Q: The target is a lysozyme inhibitor from Xanthomonadaceae, possibly one domain of the full protein. Target sequence: MDRKLYLSSLFLVAMSGACLAGEKNGENWLVGTWVLCEDPDNSPKDSLQFNADGTGLSIRSKGNIELLHRHSGQDVQLLANANGYAIPIQLKASESFDKLMLYSEKTKNTSIYVRDDSPLAKDCSVK
Starting nanobody: QVQLQESGGGLVQAGGSLTLSCAVSGLTISDYYMGWFRQAPGKEREFVAAIMGDSDLAYYTDSVKGRFTISRDNAKNTVFLQMNSLKPEDTAVYYCAAISLTTVSGVRFNTDADYWGQGTQVTVSS

Computed backbone of the complex, before any changes:
Amino acid sequence: MDRKLYLSSLFLVAMSGACLAGEKNGENWLVGTWVLCEDPDNSPKDSLQFNADGTGLSIRSKGNIELLHRHSGQDVQLLANANGYAIPIQLKASESFDKLMLYSEKTKNTSIYVRDDSPLAKDCSVK
Amino acid sequence: QVQLQESGGGLVQAGGSLTLSCAVSGLTISDYYMGWFRQAPGKEREFVAAIMGDSDLAYYTDSVKGRFTISRDNAKNTVFLQMNSLKPEDTAVYYCAAISLTTVSGVRFNTDADYWGQGTQVTVSS
């Protein structure tokens, strides 16, 4: 009956705890470091680091969370290791692949990550 | 009708090896996160290993890293768990599970998987 939604820890994971050189339209566009840029839910700040081998991290002040990642087109799937729980996370890339969007079912808000070396990072509402 | 059928469990001496298999029908494993979980008597079901859809990339709980390997054969629609250097604390019922790659963000695979197998007993004697 009730699926337990643990969006809050990874949704709030934007909370917790970086590279570039991905092509805009290539298979490696995801590889690199993405920083939280828009956060209507006021989640703790984090960065998402995606490695070419499919591993990654959510880099946070309270400690890093290990990730696996894959993508197909604009759809990005993560599997996070949070305190012994395996947690799937869905992200959606913008059409230009310069933003990653995390939708929260709980709040109905969308958080946005941008590449740390993108011009977009200069104008983020999250500091 | 989705069915996940585990096999390969049994009794083995400490230091030994077993290979578990999870034969899947009714879904295509490359569309799912596939995982192994285990439950010892009197304990909660715990995560052991997971593999993402069409990736060979796998994630393991700390206590099995270096000893266990999850893998898959998409042609046979089957997931495997190779268990080496078995210890008495590995004794448990082992479950195969599947959760869609398109599932809602933030659910726990450990408790909210879309499908579970019936389990296979692994007993490691000292």
Every structure and every binding outcome discussed here comes from a computer model, not from a laboratory measurement.

Q: Counting residues in order along each chain, the first mutant changes the nanobody's arginine 108, in the CDR3 loop, to isoleucine. Is that a neutral change as far as predicted binding goes?

A: No, it's detrimental, with a large predicted loss. Arg108 packs on the target's Tyr85 and hydrogen-bonds to it. With Ile108, the model no longer places this residue confidently. Isoleucine's side chain can't hydrogen-bond, which may contribute, though that alone may not account for so big a drop. The start remains the best design so far.

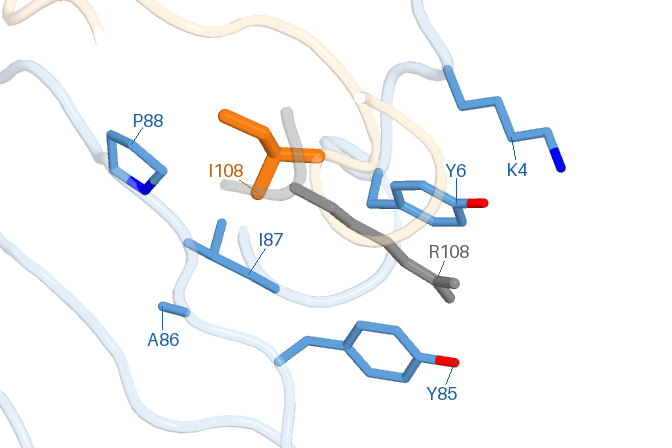
Arginine 108 to isoleucine, modelled on the earlier design's pose near the target's Tyr85, Ala86 and Ile87, with the old side chain gray, the new one orange and the target's residues blue. The close-ups each come from a single predicted structure, whose polar contacts are dashed; a bond that most other predictions lack is treated as absent in the text.

Q: Next, valine 107 to alanine, also in CDR3. Is this mutant a weaker or stronger partner for the target?

A: Apparently neither; predicted binding stays about the same. Val107 rests on the target's Pro88, and Ala107 keeps only faint contact with Ala86, Ile87 and Pro88. Both side chains are small and nonpolar, so little may be at stake here. The substitution isn't carried forward.

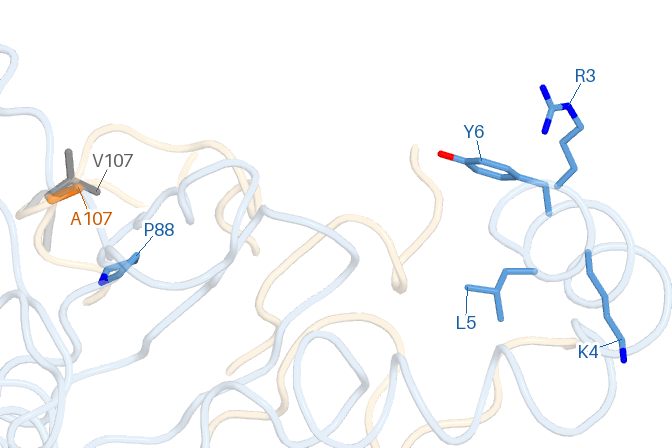
Valine 107 to alanine, beside the target's Lys4, Tyr6 and Pro88.

Q: Two substitutions together: methionine 52 to isoleucine in CDR2, and arginine 108 to proline in CDR3. Keep or toss, binding-wise?

A: Keep both; predicted binding improves. Ile52 still packs on the target's Leu68, His69, Arg70 and Leu78, trading Gln77 for Leu79. Pro108 gives up the hydrogen bond to Tyr85 and sits against Ile87 instead. Both new residues are nonpolar and gain a nonpolar neighbor, which may help, but the pair can't show which one matters. It does show that the Arg108 bond is dispensable in this setting. Ile52 and Pro108 go into the best design so far.

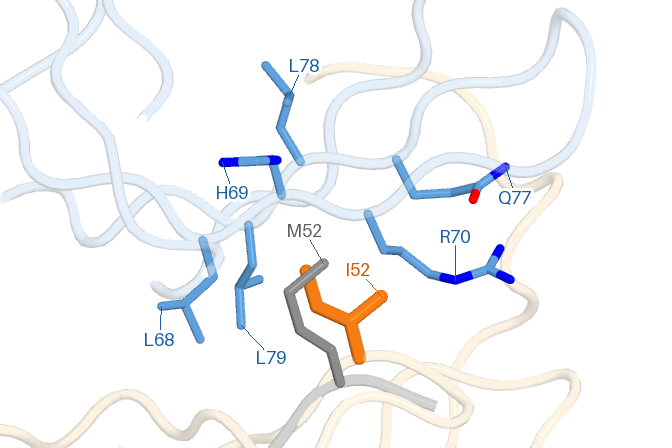
Methionine 52 to isoleucine, over the target's Leu68, His69, Arg70, Leu78 and Leu79.

Q: Now aspartate 112 to isoleucine, near the end of CDR3. Is it a neutral change in the predictions?

A: No, it's detrimental, and the predicted loss is large. Asp112 forms a salt bridge with the target's Arg3, while Ile112 has no steady contact with the target. Losing a negative charge opposite a positive one is a plausible reason. Elsewhere, the binder's Thr103 and Ser105 lose their packing on Pro88 and Ile89. Asp112 stays.

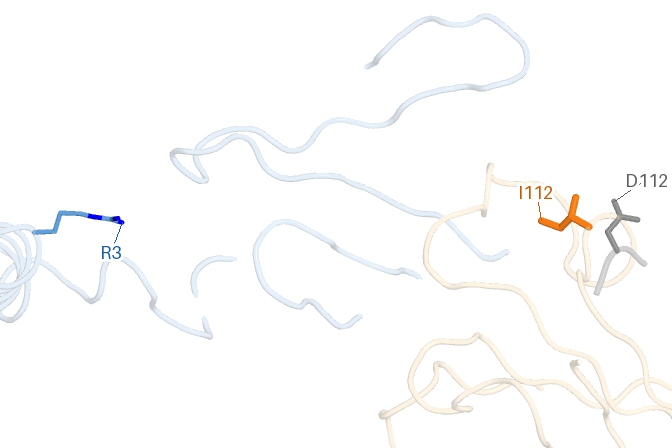
Aspartate 112 to isoleucine, beside the target's Arg3.

Q: Valine 104 to threonine and serine 105 to glycine, neighbors in CDR3. Is the double mutant weaker or stronger?

A: Weaker, it appears, and by a wide margin. Val104 packs on the target's Glu105. Ser105 packs on Ile89, and its side chain hydrogen-bonds to the backbone of Gln90. In the mutant, neither position is placed with confidence. Glycine has no side chain to make that bond, a likely part of the problem, but the pair doesn't separate the two effects. Neither is kept.

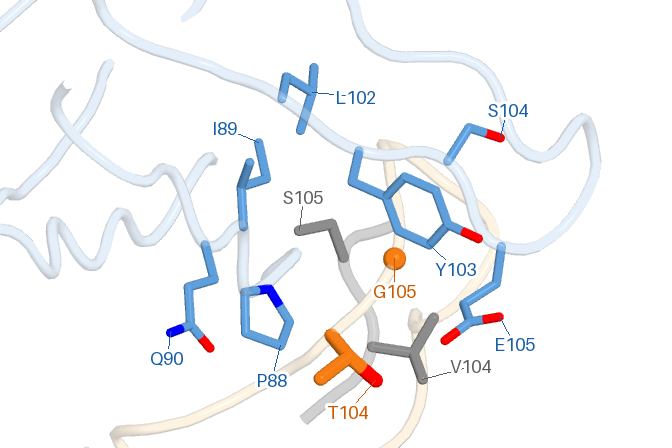
Valine 104 to threonine and serine 105 to glycine, near the target's Ile89, Gln90, Tyr103 and Glu105.

Q: The same two substitutions, with glycine 106 to isoleucine added. Keep or toss?

A: Toss; predicted binding is far worse than that of the best design so far. Thr104 and Gly105 make only faint contacts. Ile106 reaches the target's Ile87, but the backbone-to-backbone hydrogen bond between Gly106 and Pro88 is gone. A bulky side chain where glycine had none may disturb that close approach, though three changes at once leave the cause open.

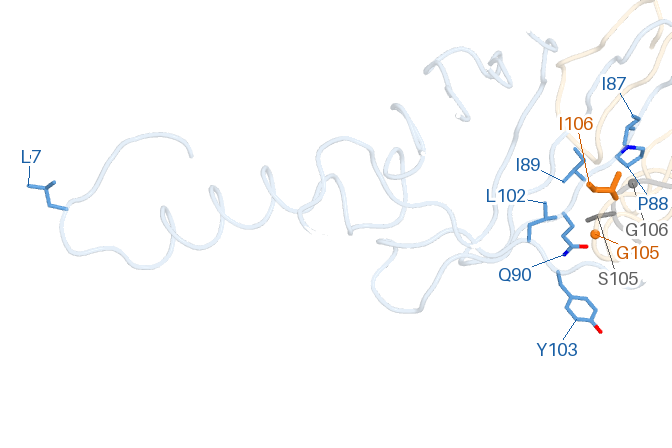
Serine 105 to glycine and glycine 106 to isoleucine, near the target's Ile87, Pro88, Ile89 and Gln90.

Q: Leucine 101 to serine and serine 105 to arginine, both in CDR3. Is this pair neutral for predicted binding?

A: No, it's detrimental, again by a large margin. Leu101 packs on the target's Gln77, and its backbone hydrogen-bonds to Gln90; Ser105 is bonded to Gln90's backbone through its side chain. Neither replacement settles into a confident position. Arginine is much larger than serine and charged, so it may not fit the same spot, but the blame can't be divided. Both are dropped.

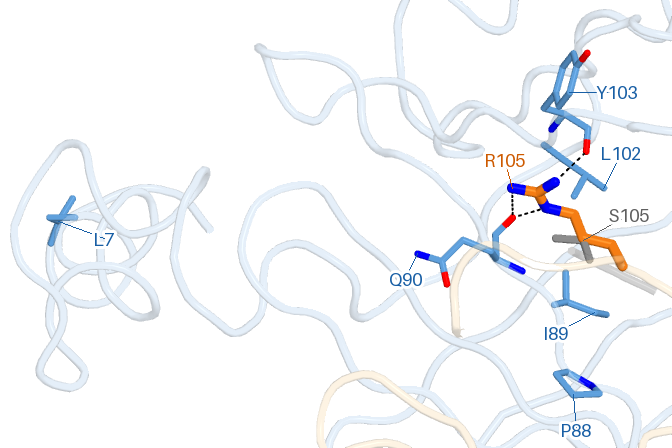
Serine 105 to arginine, near the target's Pro88, Ile89, Gln90 and Tyr103.

Q: Tyrosine 33 to serine in CDR1, with valine 104 to serine in CDR3. Weaker or stronger?

A: Much weaker, the model suggests. Tyr33 packs on the target's Gln77, Leu78, Leu79 and Pro88, and hydrogen-bonds to Gln90 and to the backbone of Leu78. Ser33 holds no steady contact, and Ser104 only grazes Pro88. Serine is too small to replace an aromatic ring, a likely factor, although position 104 changed too. The best design so far is unchanged.

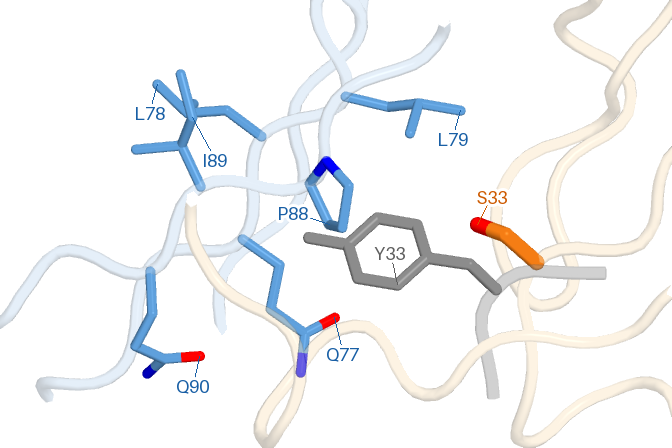
Tyrosine 33 to serine, near the target's Gln77, Leu78, Leu79, Pro88 and Gln90.

Q: Leucine 57 to arginine in CDR2, and leucine 101 to asparagine in CDR3. Keep or toss?

A: Toss; predicted binding falls sharply. Leu57 packs on the target's Gly54, and Leu101 on Gln77. Neither new residue is confidently placed. Both changes swap a nonpolar side chain for a polar one, which may suit these contacts poorly, but the mutant doesn't say which swap costs more.

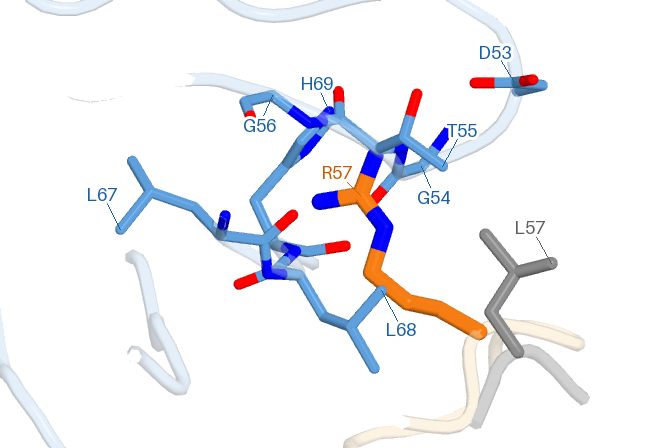
Leucine 57 to arginine, modelled on the earlier design's pose near the target's Gly54, Thr55 and Leu68.

Q: Three CDR3 substitutions: valine 104 to threonine, proline 108 to arginine, which restores the starting residue, and asparagine 110 to aspartate. Is the set neutral?

A: No, it's beneficial, according to the predictions. Thr104 still packs on the target's Glu105, as might be expected from a side chain close to valine in size. Arg108 packs on Tyr85 and Ile87. Asp110 loses Asn110's side-chain hydrogen bonds to the backbone of Gly84 and Ala86, so its own contacts show no clear gain. No single change earns the credit. All three are carried forward, alongside Ile52.

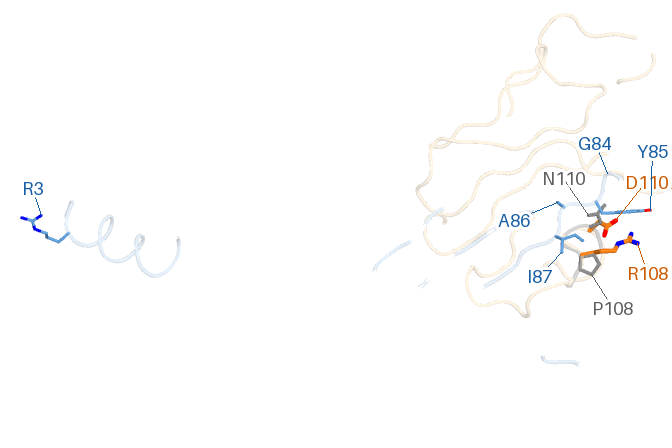
Proline 108 to arginine and asparagine 110 to aspartate, near the target's Gly84, Tyr85, Ala86 and Ile87.

Q: A single substitution in CDR2: tyrosine 59 to threonine. Does it make a weaker or stronger partner?

A: Stronger, it appears. Thr59 keeps the packing on the target's Leu68, Leu79 and Asn81, and the hydrogen bond to Asn81; only the Ala86 contact goes. Nearby, the binder's Tyr60 gains a backbone hydrogen bond to Asn81. Threonine is smaller than tyrosine but still has a hydroxyl, so it may keep the useful polar contact with less bulk. Thr59 joins the best design so far.

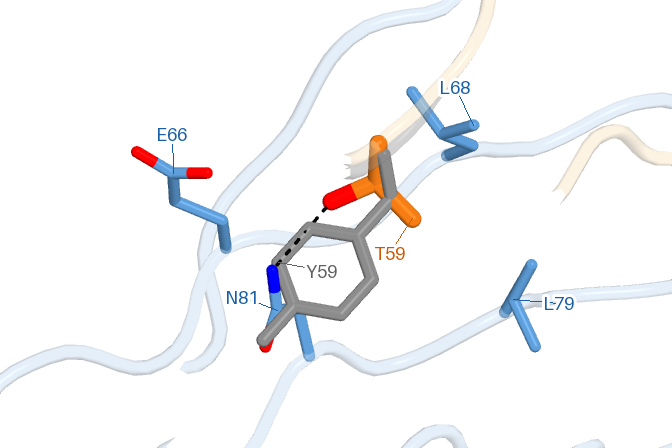
Tyrosine 59 to threonine, with the old binder laid onto the new pose, near the target's Glu66, Leu68, Leu79 and Asn81.

Q: Tyrosine 33 to asparagine, on its own this time. Keep or toss?

A: Toss; predicted binding worsens. Asn33 touches only the target's Leu79, losing Leu78, Pro88 and both of Tyr33's hydrogen bonds. Asparagine is polar but has no aromatic ring to cover those nonpolar neighbors, a probable reason. The salt bridge between the binder's Asp54 and the target's Arg70 also disappears.

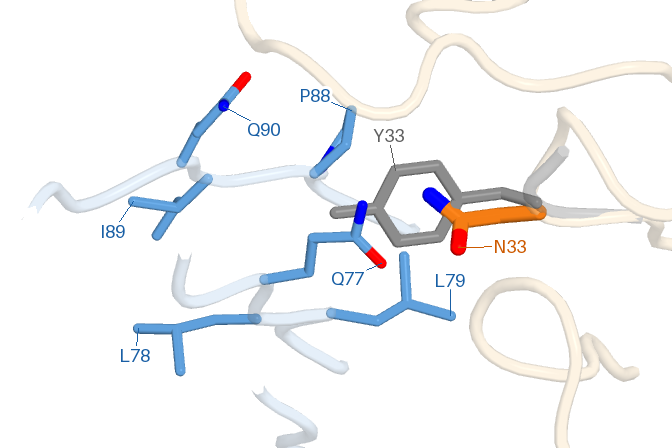
Tyrosine 33 to asparagine, near the target's Leu78, Leu79, Pro88 and Gln90.

Q: The same position, tyrosine 33 to valine. Neutral for predicted binding?

A: No, it's detrimental, and the loss is large. Val33 keeps its packing on the target's Leu79 and Pro88 but loses Leu78 and both hydrogen bonds. A nonpolar side chain can't make those bonds, so greasy contact alone seems insufficient here. Tyr33 stays.

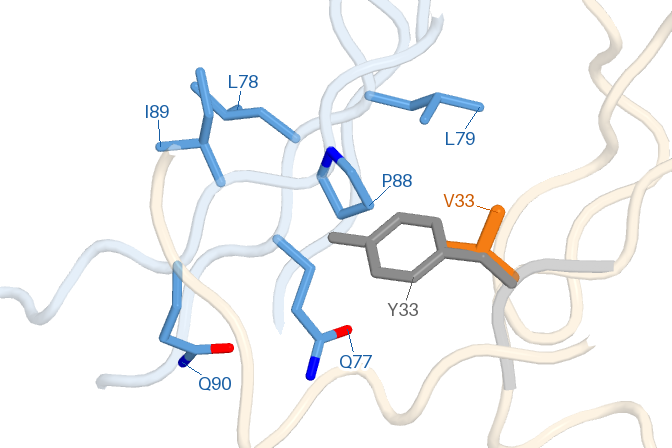
Tyrosine 33 to valine, near the target's Leu78, Leu79, Pro88 and Gln90.

Q: Three in CDR3: threonine 104 back to valine, valine 107 to glycine, and arginine 108 to tyrosine. Weaker or stronger?

A: Weaker, by the model's reckoning. Yet Val104 still packs on the target's Glu105, Gly107 makes the same faint contacts as before, and Tyr108 packs on Tyr85 and adds Ile87. The binder's Thr103 does lose its backbone hydrogen bond to Gln90, but the contacts don't clearly explain the result. None of the three is kept.

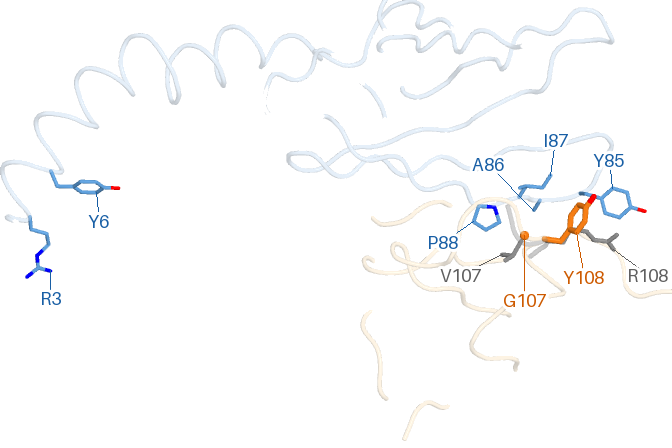
Valine 107 to glycine and arginine 108 to tyrosine, near the target's Tyr85, Ala86, Ile87 and Pro88.

Q: Aspartate 112 to glycine. Keep or toss?

A: Toss; predicted binding is far worse. Asp112 has no steady contact with the target in the best design so far, and neither does Gly112, so direct contact can't explain the drop. Tyr33 and Thr103 lose hydrogen bonds to the target's Gln90, which hints at an indirect effect.

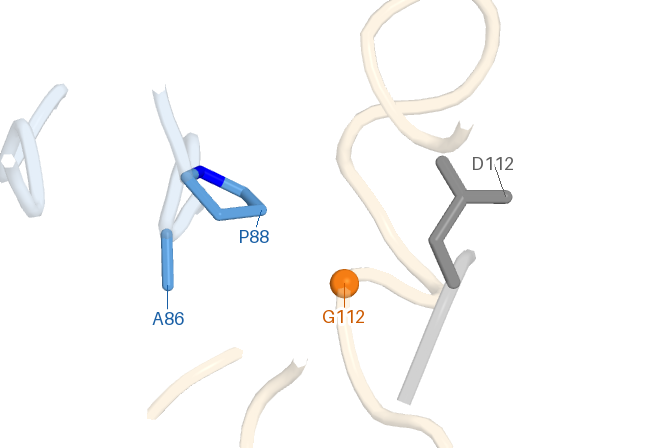
Aspartate 112 to glycine, with the old binder laid onto the new pose, near the target's Ala86 and Pro88.

Q: Which design comes out on top overall?

A: The mutant that introduced Thr59. It differs from the start by Ile52, Thr59, Thr104 and Asp110, and its predicted binding is far better. Its sequence: QVQLQESGGGLVQAGGSLTLSCAVSGLTISDYYMGWFRQAPGKEREFVAAIIGDSDLATYTDSVKGRFTISRDNAKNTVFLQMNSLKPEDTAVYYCAAISLTTTSGVRFDTDADYWGQGTQVTVSS

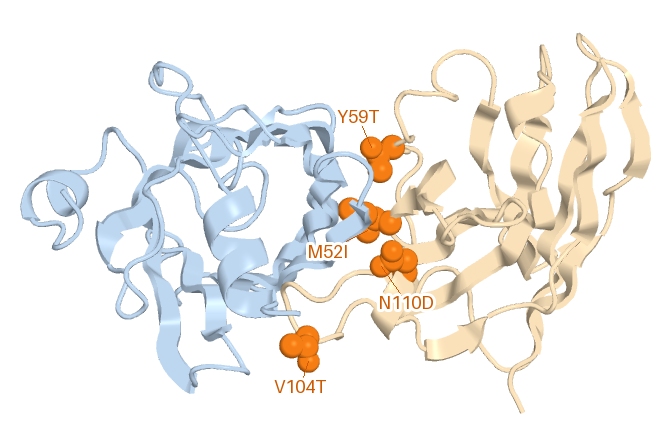
The whole final complex, with the target pale blue, the binder pale orange and the side chains that differ from the start shown as orange spheres.

Q: So what does this target want from a binder?

A: The predictions favor an aromatic side chain with a hydroxyl at position 33: tyrosine covers the target's Leu78, Leu79 and Pro88 while bonding to Gln90, and serine, asparagine and valine all fare worse, though serine came with a second change.

In CDR2, they favor a compact nonpolar residue at 52, against Leu68, Leu78 and Leu79, and a small hydroxyl-bearing one at 59, beside Asn81. The case for Ile52 is less certain, because it arrived with another change. Leucine 57 is best left nonpolar, also with some doubt.

In CDR3, the safest course is to keep Leu101, Ser105 and Gly106, which line up along Pro88, Ile89 and Gln90. Every mutant that altered them did much worse, but always in combination. Position 104 accepts valine or threonine against Glu105. Position 107 tolerates alanine. Position 108 depends on context: arginine and proline both appear in improved designs, while isoleucine alone does badly. Aspartate 112 should stay, even though its contacts don't fully show why.

What to avoid is trimming Tyr33, placing bulk or charge at 105, or judging a residue only by the contacts it makes itself.